An isoleucine near the end of the target chain sat at the heart of this site, on a strand bordered by helices and charged side chains. The target was the Veg protein from Bacillota, and the binder was a nanobody.

Target sequence: MTELERIKQEMERNIGKKVWVKAKRGRSKSVVNEGVINQTFPSVFTIQIQDDGTTGVLSYTYGDILTRNLELKIME

Starting nanobody: QVQLQESGGGLVQPGGSLRLSCTASESAGGIYEMGWYRQISGKERELVARIRIGSGRADYSDSVKGRFTITRDNTKNTVYLQMNSLKRGDTAVYYCNAHQAGRYFEREIWGQGTQVTVSS

Co-folded model of the target and the binder:
């Protein structure tokens, strides 16, 4: 089982959980969001974000977790 | 999954003391920080004190510096909050909090809360 497959499996186990996510935007900037793990696909997963009363959906690759371009914290 | 068990809350007179404790379950590998937050009625939850598990470095909110002390039992996954010189404004629900590293994801874990009431 590859690292990417392990990340996907762990993401699947946490569908529906609230998360804090921090995504890198260049060398010194990051964007922080809160949302819910929404769906998983073979190479990507989605986070449903609530912002200003409208729903937002962001997608990331499992590679983004592996490379630390996306930090994800399960809020329990 | 890590669970946090809090104890030590109660009713105390102004000027009194209480000691809160919080124990993380035995599945607690990867916890690198524990702390206490409180929610004063009608306000947002706020940091009270936190401690880095490895270094033992502690941080405190300005409102509790000099009165409260966070410590850790090195032989257990337990942290304590010694609260001295309590004031009516310290009345709140106190929550234990832990941050846990994982291989791929971090987790933030909260206790159920324990009521502290400072009243004459």
């Amino acid at each position: 089982m590859t690292e990417l497959e392990r990340i996907k499996q762990e993401m699947e186990r946490n569908i529906g959980k609230k998360v804090w996510v921090k995504a890198k935007r260049g060398r010194s900037k990051s964007v922080v969001n809160e949302g819910v793990i929404n769906q998983t696909f073979p190479s990507v997963f989605t986070i449903q974000i609530q912002d200003d009363g409208t729903t937002g959906v962001l997608s990331y690759t499992y590679g983004d977790i592996l490379t630390r371009n996306l930090e994800l914290k399960i809020m329990e | 999954q890590v669970q946090l068990q809090e104890s030590g809350g109660g009713l105390v007179q102004p000027g009194g003391s209480l000691r809160l404790s919080c124990t993380a379950s035995e599945s607690a590998g990867g916890i690198y920080e524990m702390g206490w937050y409180r929610q004063i009625s009608g306000k947002e939850r706020e940091l009270v004190a936190r401690i880095r598990i490895g270094s033992g470095r502690a941080d405190y909110s300005d409102s509790v510096k000099g009165r409260f002390t966070i410590t850790r039992d090195n032989t257990k996954n337990t942290v304590y909050l010694q609260m001295n010189s309590l004031k009516r404004g310290d009345t709140a629900v106190y929550y234990c909090n832990a941050h846990q590293a994982g291989r791929y994801f971090e987790r933030e874990i909260w206790g159920q809360g324990t009521q502290v009431t400072v009243s004459s």

That isoleucine was the target's Ile74, and the binder's CDR3 loop ran alongside it. Numbering is sequential along each chain rather than by an antibody scheme. Every structure and binding change here came from a computational prediction, not from measurement.

Each variant was built on the template, the best design up to that point, and compared with it. Mutated residues always belong to the binder, and the partners they touch to the target.

## Y104T and I109R

We began in CDR3 with Y104T and I109R. Tyr104 had hydrogen-bonded to Glu3 and rested against Arg6 and Ile7, while Ile109 only grazed Glu76. The predicted interaction with the target suffered. Arg109 formed a salt bridge with Glu76, but Thr104 touched only Ile7 and Glu10, and the binder's Trp110 lost its backbone bond to Glu76. Losing the ring's reach may have outweighed the new charge pair.

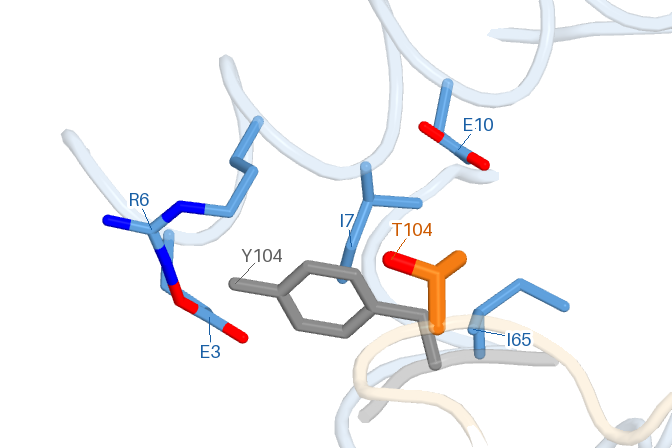
Y104T near the target's Glu3, Arg6 and Ile7, with the old side chain gray, the new one orange and target residues blue. Dashes in these pictures mark polar contacts in a single prediction; the description keeps to bonds found in a majority of the models.

## R107V and E108D

Next came R107V and E108D. Arg107 had lain against Ile74 and formed a salt bridge with Glu76; Glu108 had touched Lys73 and Met75 and made backbone bonds with Ile74 and Glu76. The pair seemed strongly unfavorable to predicted binding. No reliable pose emerged, so either shortened side chain could have been responsible.

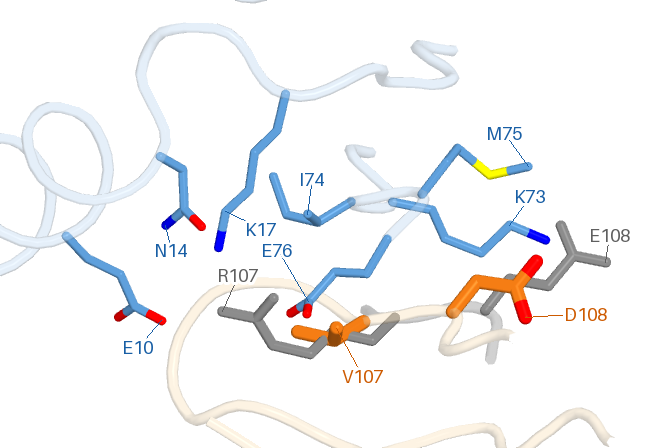
R107V and E108D near the target's Lys73, Ile74, Met75 and Glu76.

## Y104T and R107I

Y104T with R107I replaced both the tyrosine on the target's first helix and the arginine over Ile74. This variant was predicted to be a far looser binder than the template. It could not be placed confidently, perhaps because both anchors had been shortened.

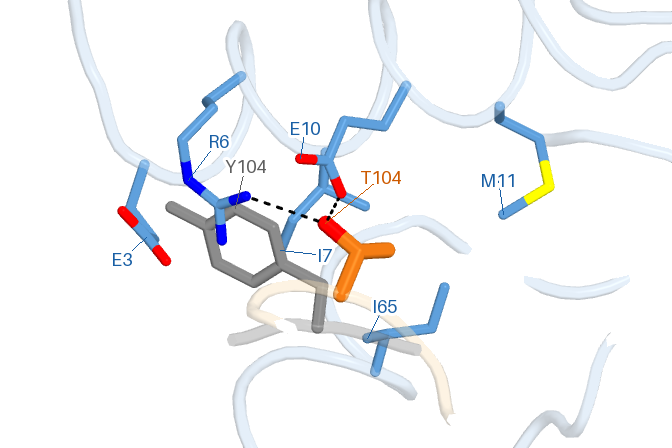
Y104T near the target's Glu3, Arg6, Ile7 and Glu10.

## S55D and R107I

S55D changed a CDR2 serine with no steady target contact, and R107I again removed the arginine beside Ile74 and Glu76. Modelled binding worsened, and the pose was uncertain. Suspicion fell on R107I, since only that position had been at the interface, though it was not tested alone.

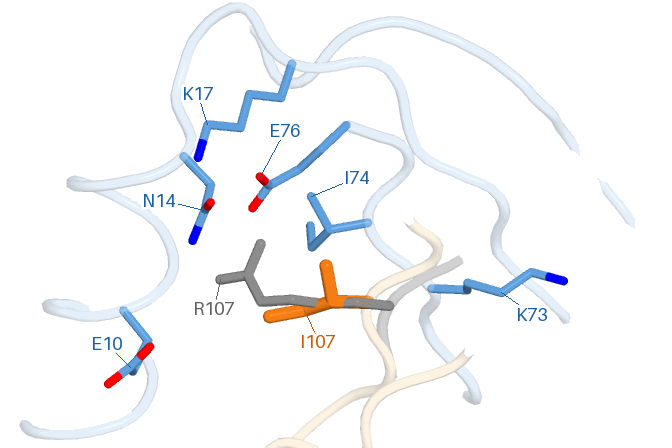
R107I near the target's Lys17, Ile74 and Glu76.

## Y104L and R107K

Y104L exchanged the ring bonded to Glu3 for leucine, while R107K kept a positive charge at the position facing Glu76. Afterward, the predicted affinity was much lower. With no dependable pose to inspect, we could infer only that grease and charge were not enough in this combination.

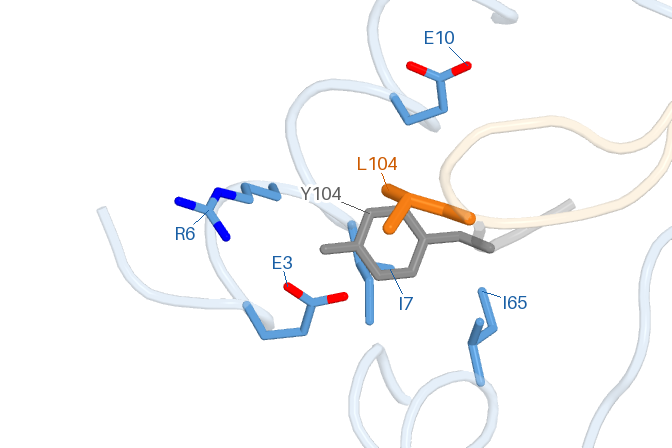
Y104L near the target's Glu3, Arg6 and Ile7.

## A28S

A28S added a hydroxyl to a CDR1 residue that had no lasting contact with the target. Computed binding strength seemed level with the template's. Ser28 also stayed clear, and the binder's Trp110 lost its backbone bond to Glu76 at no evident cost. The starting design remained the template.

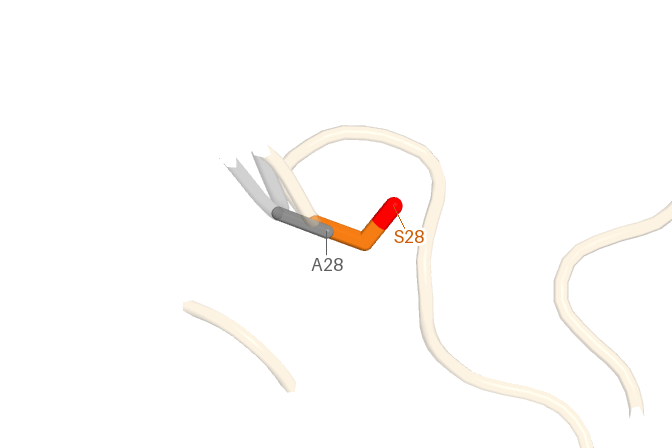
A28S, with no target residue close enough to be drawn.

## H99D and Y104W

In CDR3, H99D replaced a histidine that merely brushed Lys73, and Y104W enlarged the ring touching Glu3, Arg6 and Ile7. The predicted interaction benefited, and this variant became the template.

Asp99 formed a salt bridge with Lys73. Trp104 kept the hydrogen bond to Glu3 and the contact with Ile7, left Arg6, and reached Ile65, Leu66 and Arg68. The binder's Arg103 gained a backbone hydrogen bond to Arg68, while its Trp110 lost the one to Glu76. Either charge pairing or broader packing could have explained the gain.

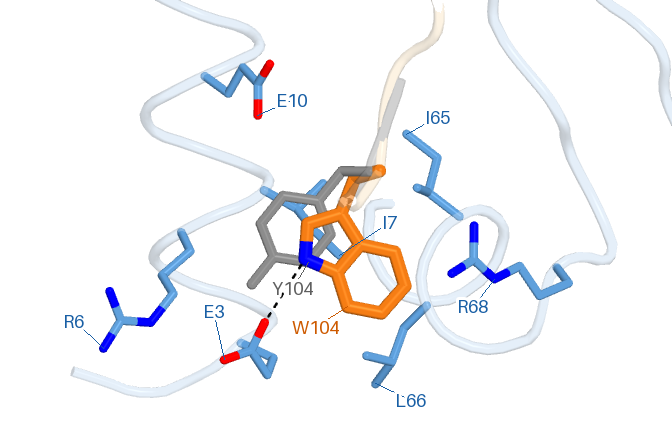
Y104W among the target's Glu3, Ile7, Ile65, Leu66 and Arg68.

## D99E

D99E lengthened the acid paired with Lys73. In the model, it seemed inconsequential for binding. Glu99 kept the salt bridge, although the binder's Arg103 lost its bond to Arg68. A flexible lysine could presumably meet either acid, and Asp99 stayed.

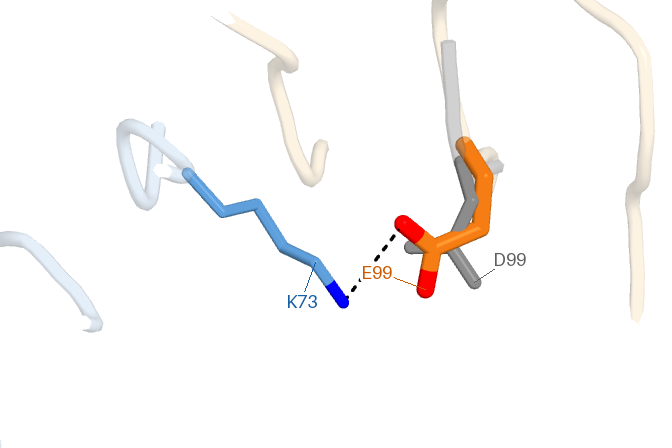
D99E beside the target's Lys73.

## W104L and R107K

W104L removed the ring spanning Ile7, Ile65 and Leu66. R107K replaced an arginine that now formed salt bridges with Glu10 and Glu76 and hydrogen-bonded to Asn14. The result was expected to bind far more loosely than the template. No convincing pose appeared, so Asp99 had apparently not rescued this leucine and lysine pairing.

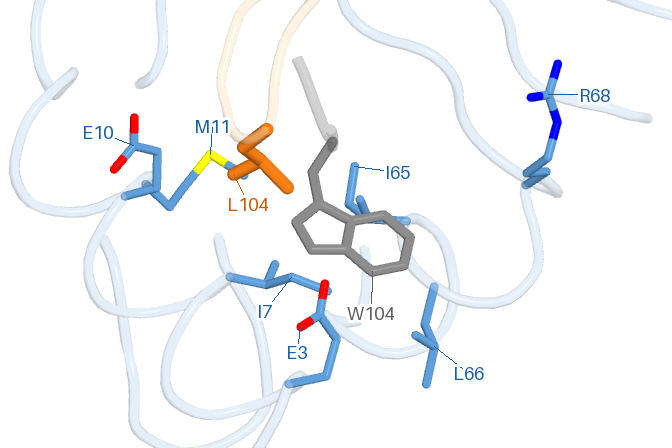
W104L near the target's Ile7, Ile65, Leu66 and Arg68.

## I109L

I109L reshaped a hydrophobic side chain resting on Glu76. Predicted binding held. Leu109 made the same contact, suggesting that branching mattered little here, and Ile109 was retained.

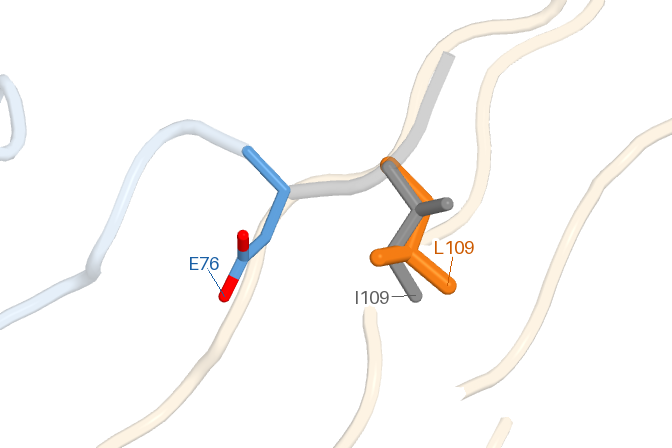
I109L beside the target's Glu76.

## W104Y

W104Y restored tyrosine where tryptophan had reached across to Ile65, Leu66 and Arg68. The computed affinity was about the same. Tyr104 returned to Glu3, Arg6 and Ile7, and the binder's Arg103 lost its bond to Arg68. Either ring evidently served, which pointed to H99D as the likelier source of the earlier gain. The template kept Trp104.

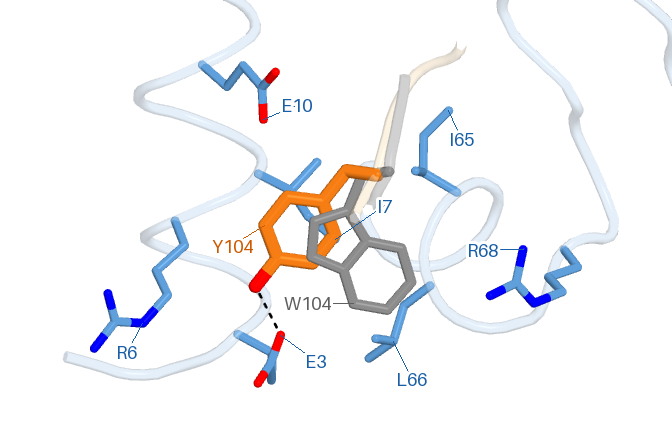
W104Y near the target's Glu3, Arg6, Ile7 and Ile65.

## D99V and R107S

D99V removed the acid facing Lys73, and R107S cut back the arginine that reached Glu10, Asn14 and Glu76. Predicted binding strength fell far below the template's, and no trustworthy pose was found. Neither new side chain could form a salt bridge, but their effects could not be separated.

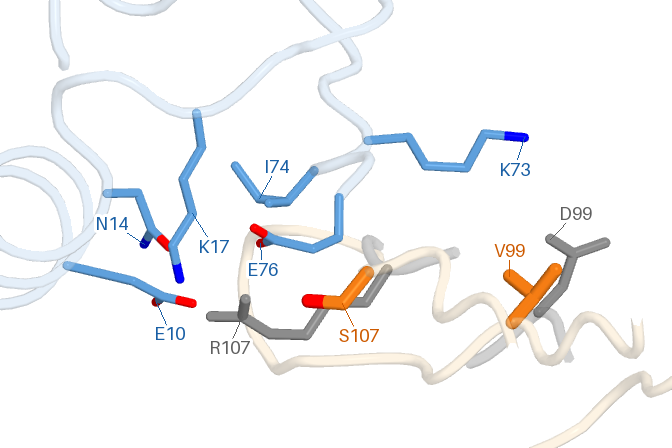
D99V and R107S near the target's Glu10, Lys73, Ile74 and Glu76.

## R103I

R103I changed a CDR3 arginine that had a salt bridge with Glu3 and a backbone hydrogen bond to Arg68. The modelled interaction suffered badly, leaving no reliable pose. Other variants had shed the Arg68 bond harmlessly, so the likelier causes were the lost charge or a branched side chain disturbing the loop.

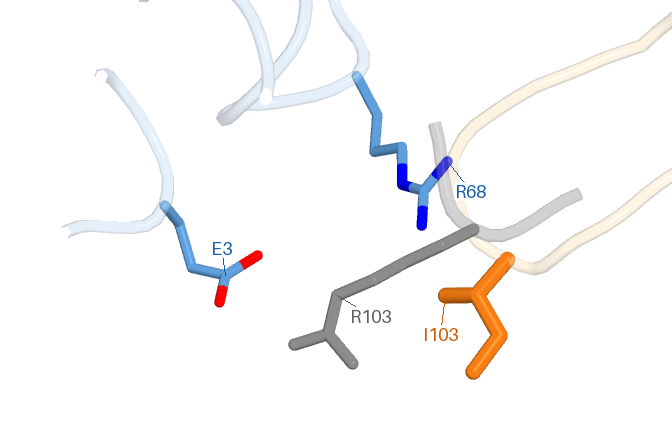
R103I laid onto the earlier design's pose, near the target's Glu3 and Arg68.

## R107Y

R107Y stood alone. Arg107 had covered Ile74 and engaged Glu10, Asn14 and Glu76, but it also lay near the like-charged Lys17. The mutation seemed favorable to predicted binding and entered the template.

Tyr107 hydrogen-bonded to Glu10 and Asn14 and still covered Ile74, so positive charge was not required. A long, flat, hydrogen-bonding side chain probably suited this spot, and tyrosine offered one without repelling Lys17. That would fit the poor showing of variants carrying valine, isoleucine, serine or lysine here, though each had another mutation too.

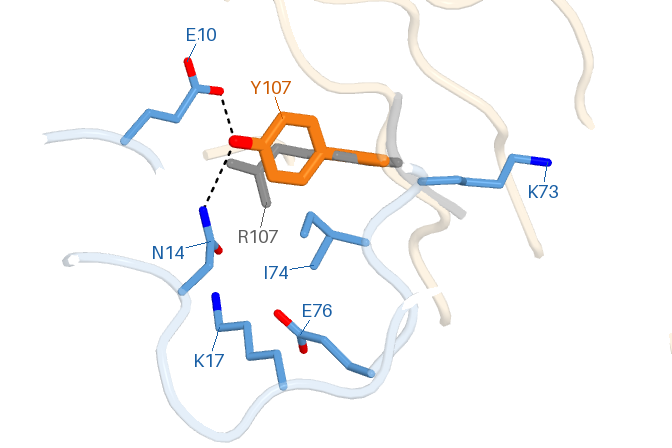
R107Y among the target's Glu10, Asn14, Lys17 and Ile74.

## Y107D and E108L

Y107D replaced the ring over Ile74, while E108L changed a residue that touched Met75 and shared a backbone bond with Ile74. This variant was computed to bind much more loosely than the template and had no credible pose. A short acid near Glu10 might have brought repulsion as well as lost packing, though leucine's share was unknown.

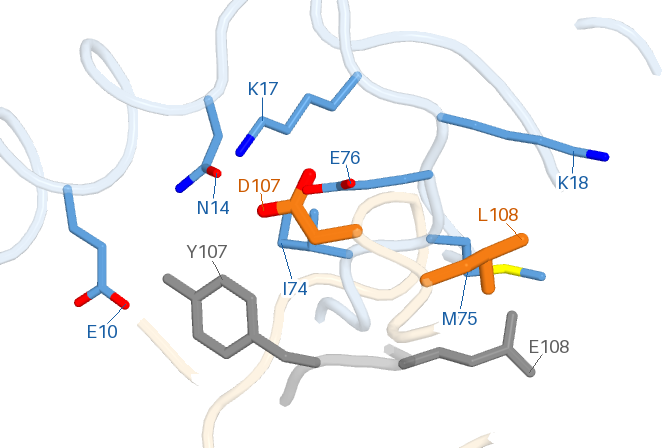
Y107D and E108L laid onto the earlier design's pose, near the target's Glu10, Ile74 and Met75.

## W104N and F105Q

W104N and F105Q turned neighboring aromatics into amides. Trp104 had covered Ile7, Ile65 and Leu66, and Phe105 had nestled against Glu10, Met11, Ile65 and Ile74. Predicted binding worsened sharply. The pose was unresolved, plausibly because smaller polar groups were a poor match for this largely hydrophobic patch.

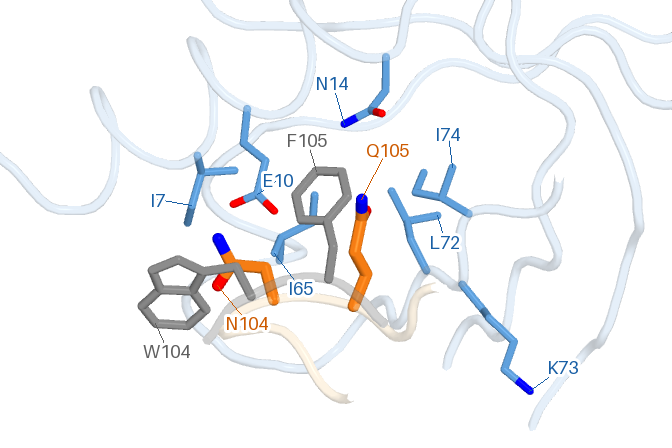
W104N and F105Q laid onto the earlier design's pose, near the target's Ile7, Ile65 and Ile74.

## G29F and E106L

G29F altered a CDR1 glycine with no consistent target contact. E106L replaced a CDR3 glutamate that leaned on Lys73 and made backbone bonds with Leu72 and Ile74. The predicted affinity was higher, and both mutations were kept.

Leu106 preserved those contacts and added packing against Glu71. Removing an acid near Glu71 may have helped. Phe29 made no steady contact, but an indirect contribution could not be excluded.

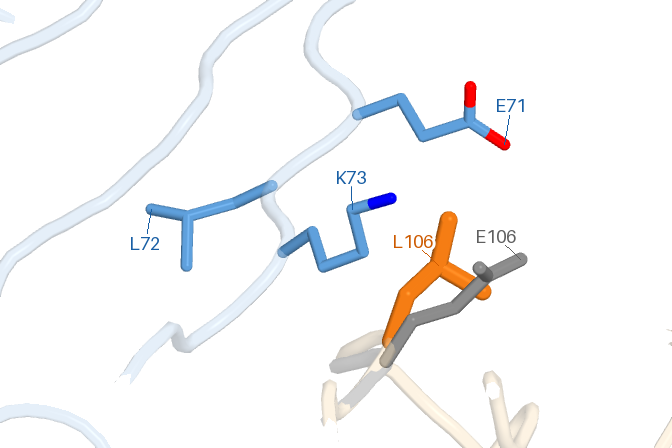
E106L beside the target's Glu71, Leu72 and Lys73.

## What the target wanted

That variant was the best overall. Carrying G29F, H99D, Y104W, E106L and R107Y, it had a confidently modelled interface and was predicted to bind far better than the starting nanobody.

Final nanobody: QVQLQESGGGLVQPGGSLRLSCTASESAFGIYEMGWYRQISGKERELVARIRIGSGRADYSDSVKGRFTITRDNTKNTVYLQMNSLKRGDTAVYYCNADQAGRWFLYEIWGQGTQVTVSS

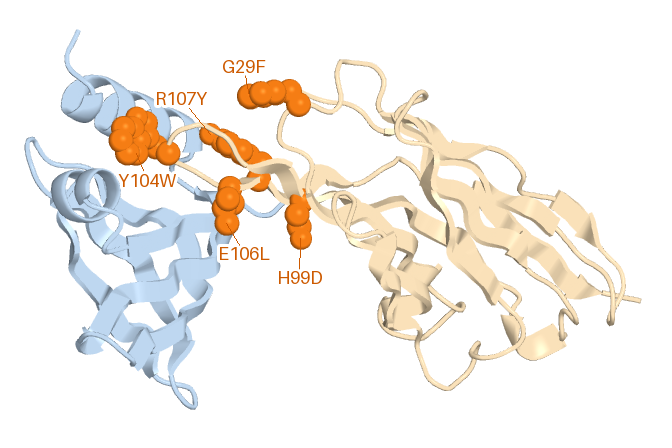
The final complex, with the target pale blue, the binder pale orange and side chains that differ from the start as orange spheres.

The predictions favored a CDR3 whose backbone, at binder positions 106 and 108, paired with the target's strand at Leu72 and Ile74. Beside it, they favored tryptophan or tyrosine at 104, bonding to Glu3 and covering Ile7, and phenylalanine at 105 against Met11, Ile65 and Ile74. Tyrosine did best at 107, covering Ile74 and bonding to Glu10, and leucine was well accommodated at 106. Charge appeared useful at the edges, with either acid at 99 for the target's Lys73 and arginine at 103 for its Glu3.

The predictions argued against isoleucine at binder position 103. With less certainty, because those mutations came in pairs, they also disfavored giving up the rings at 104 and 105, or placing a short, branched or lysine side chain at 107.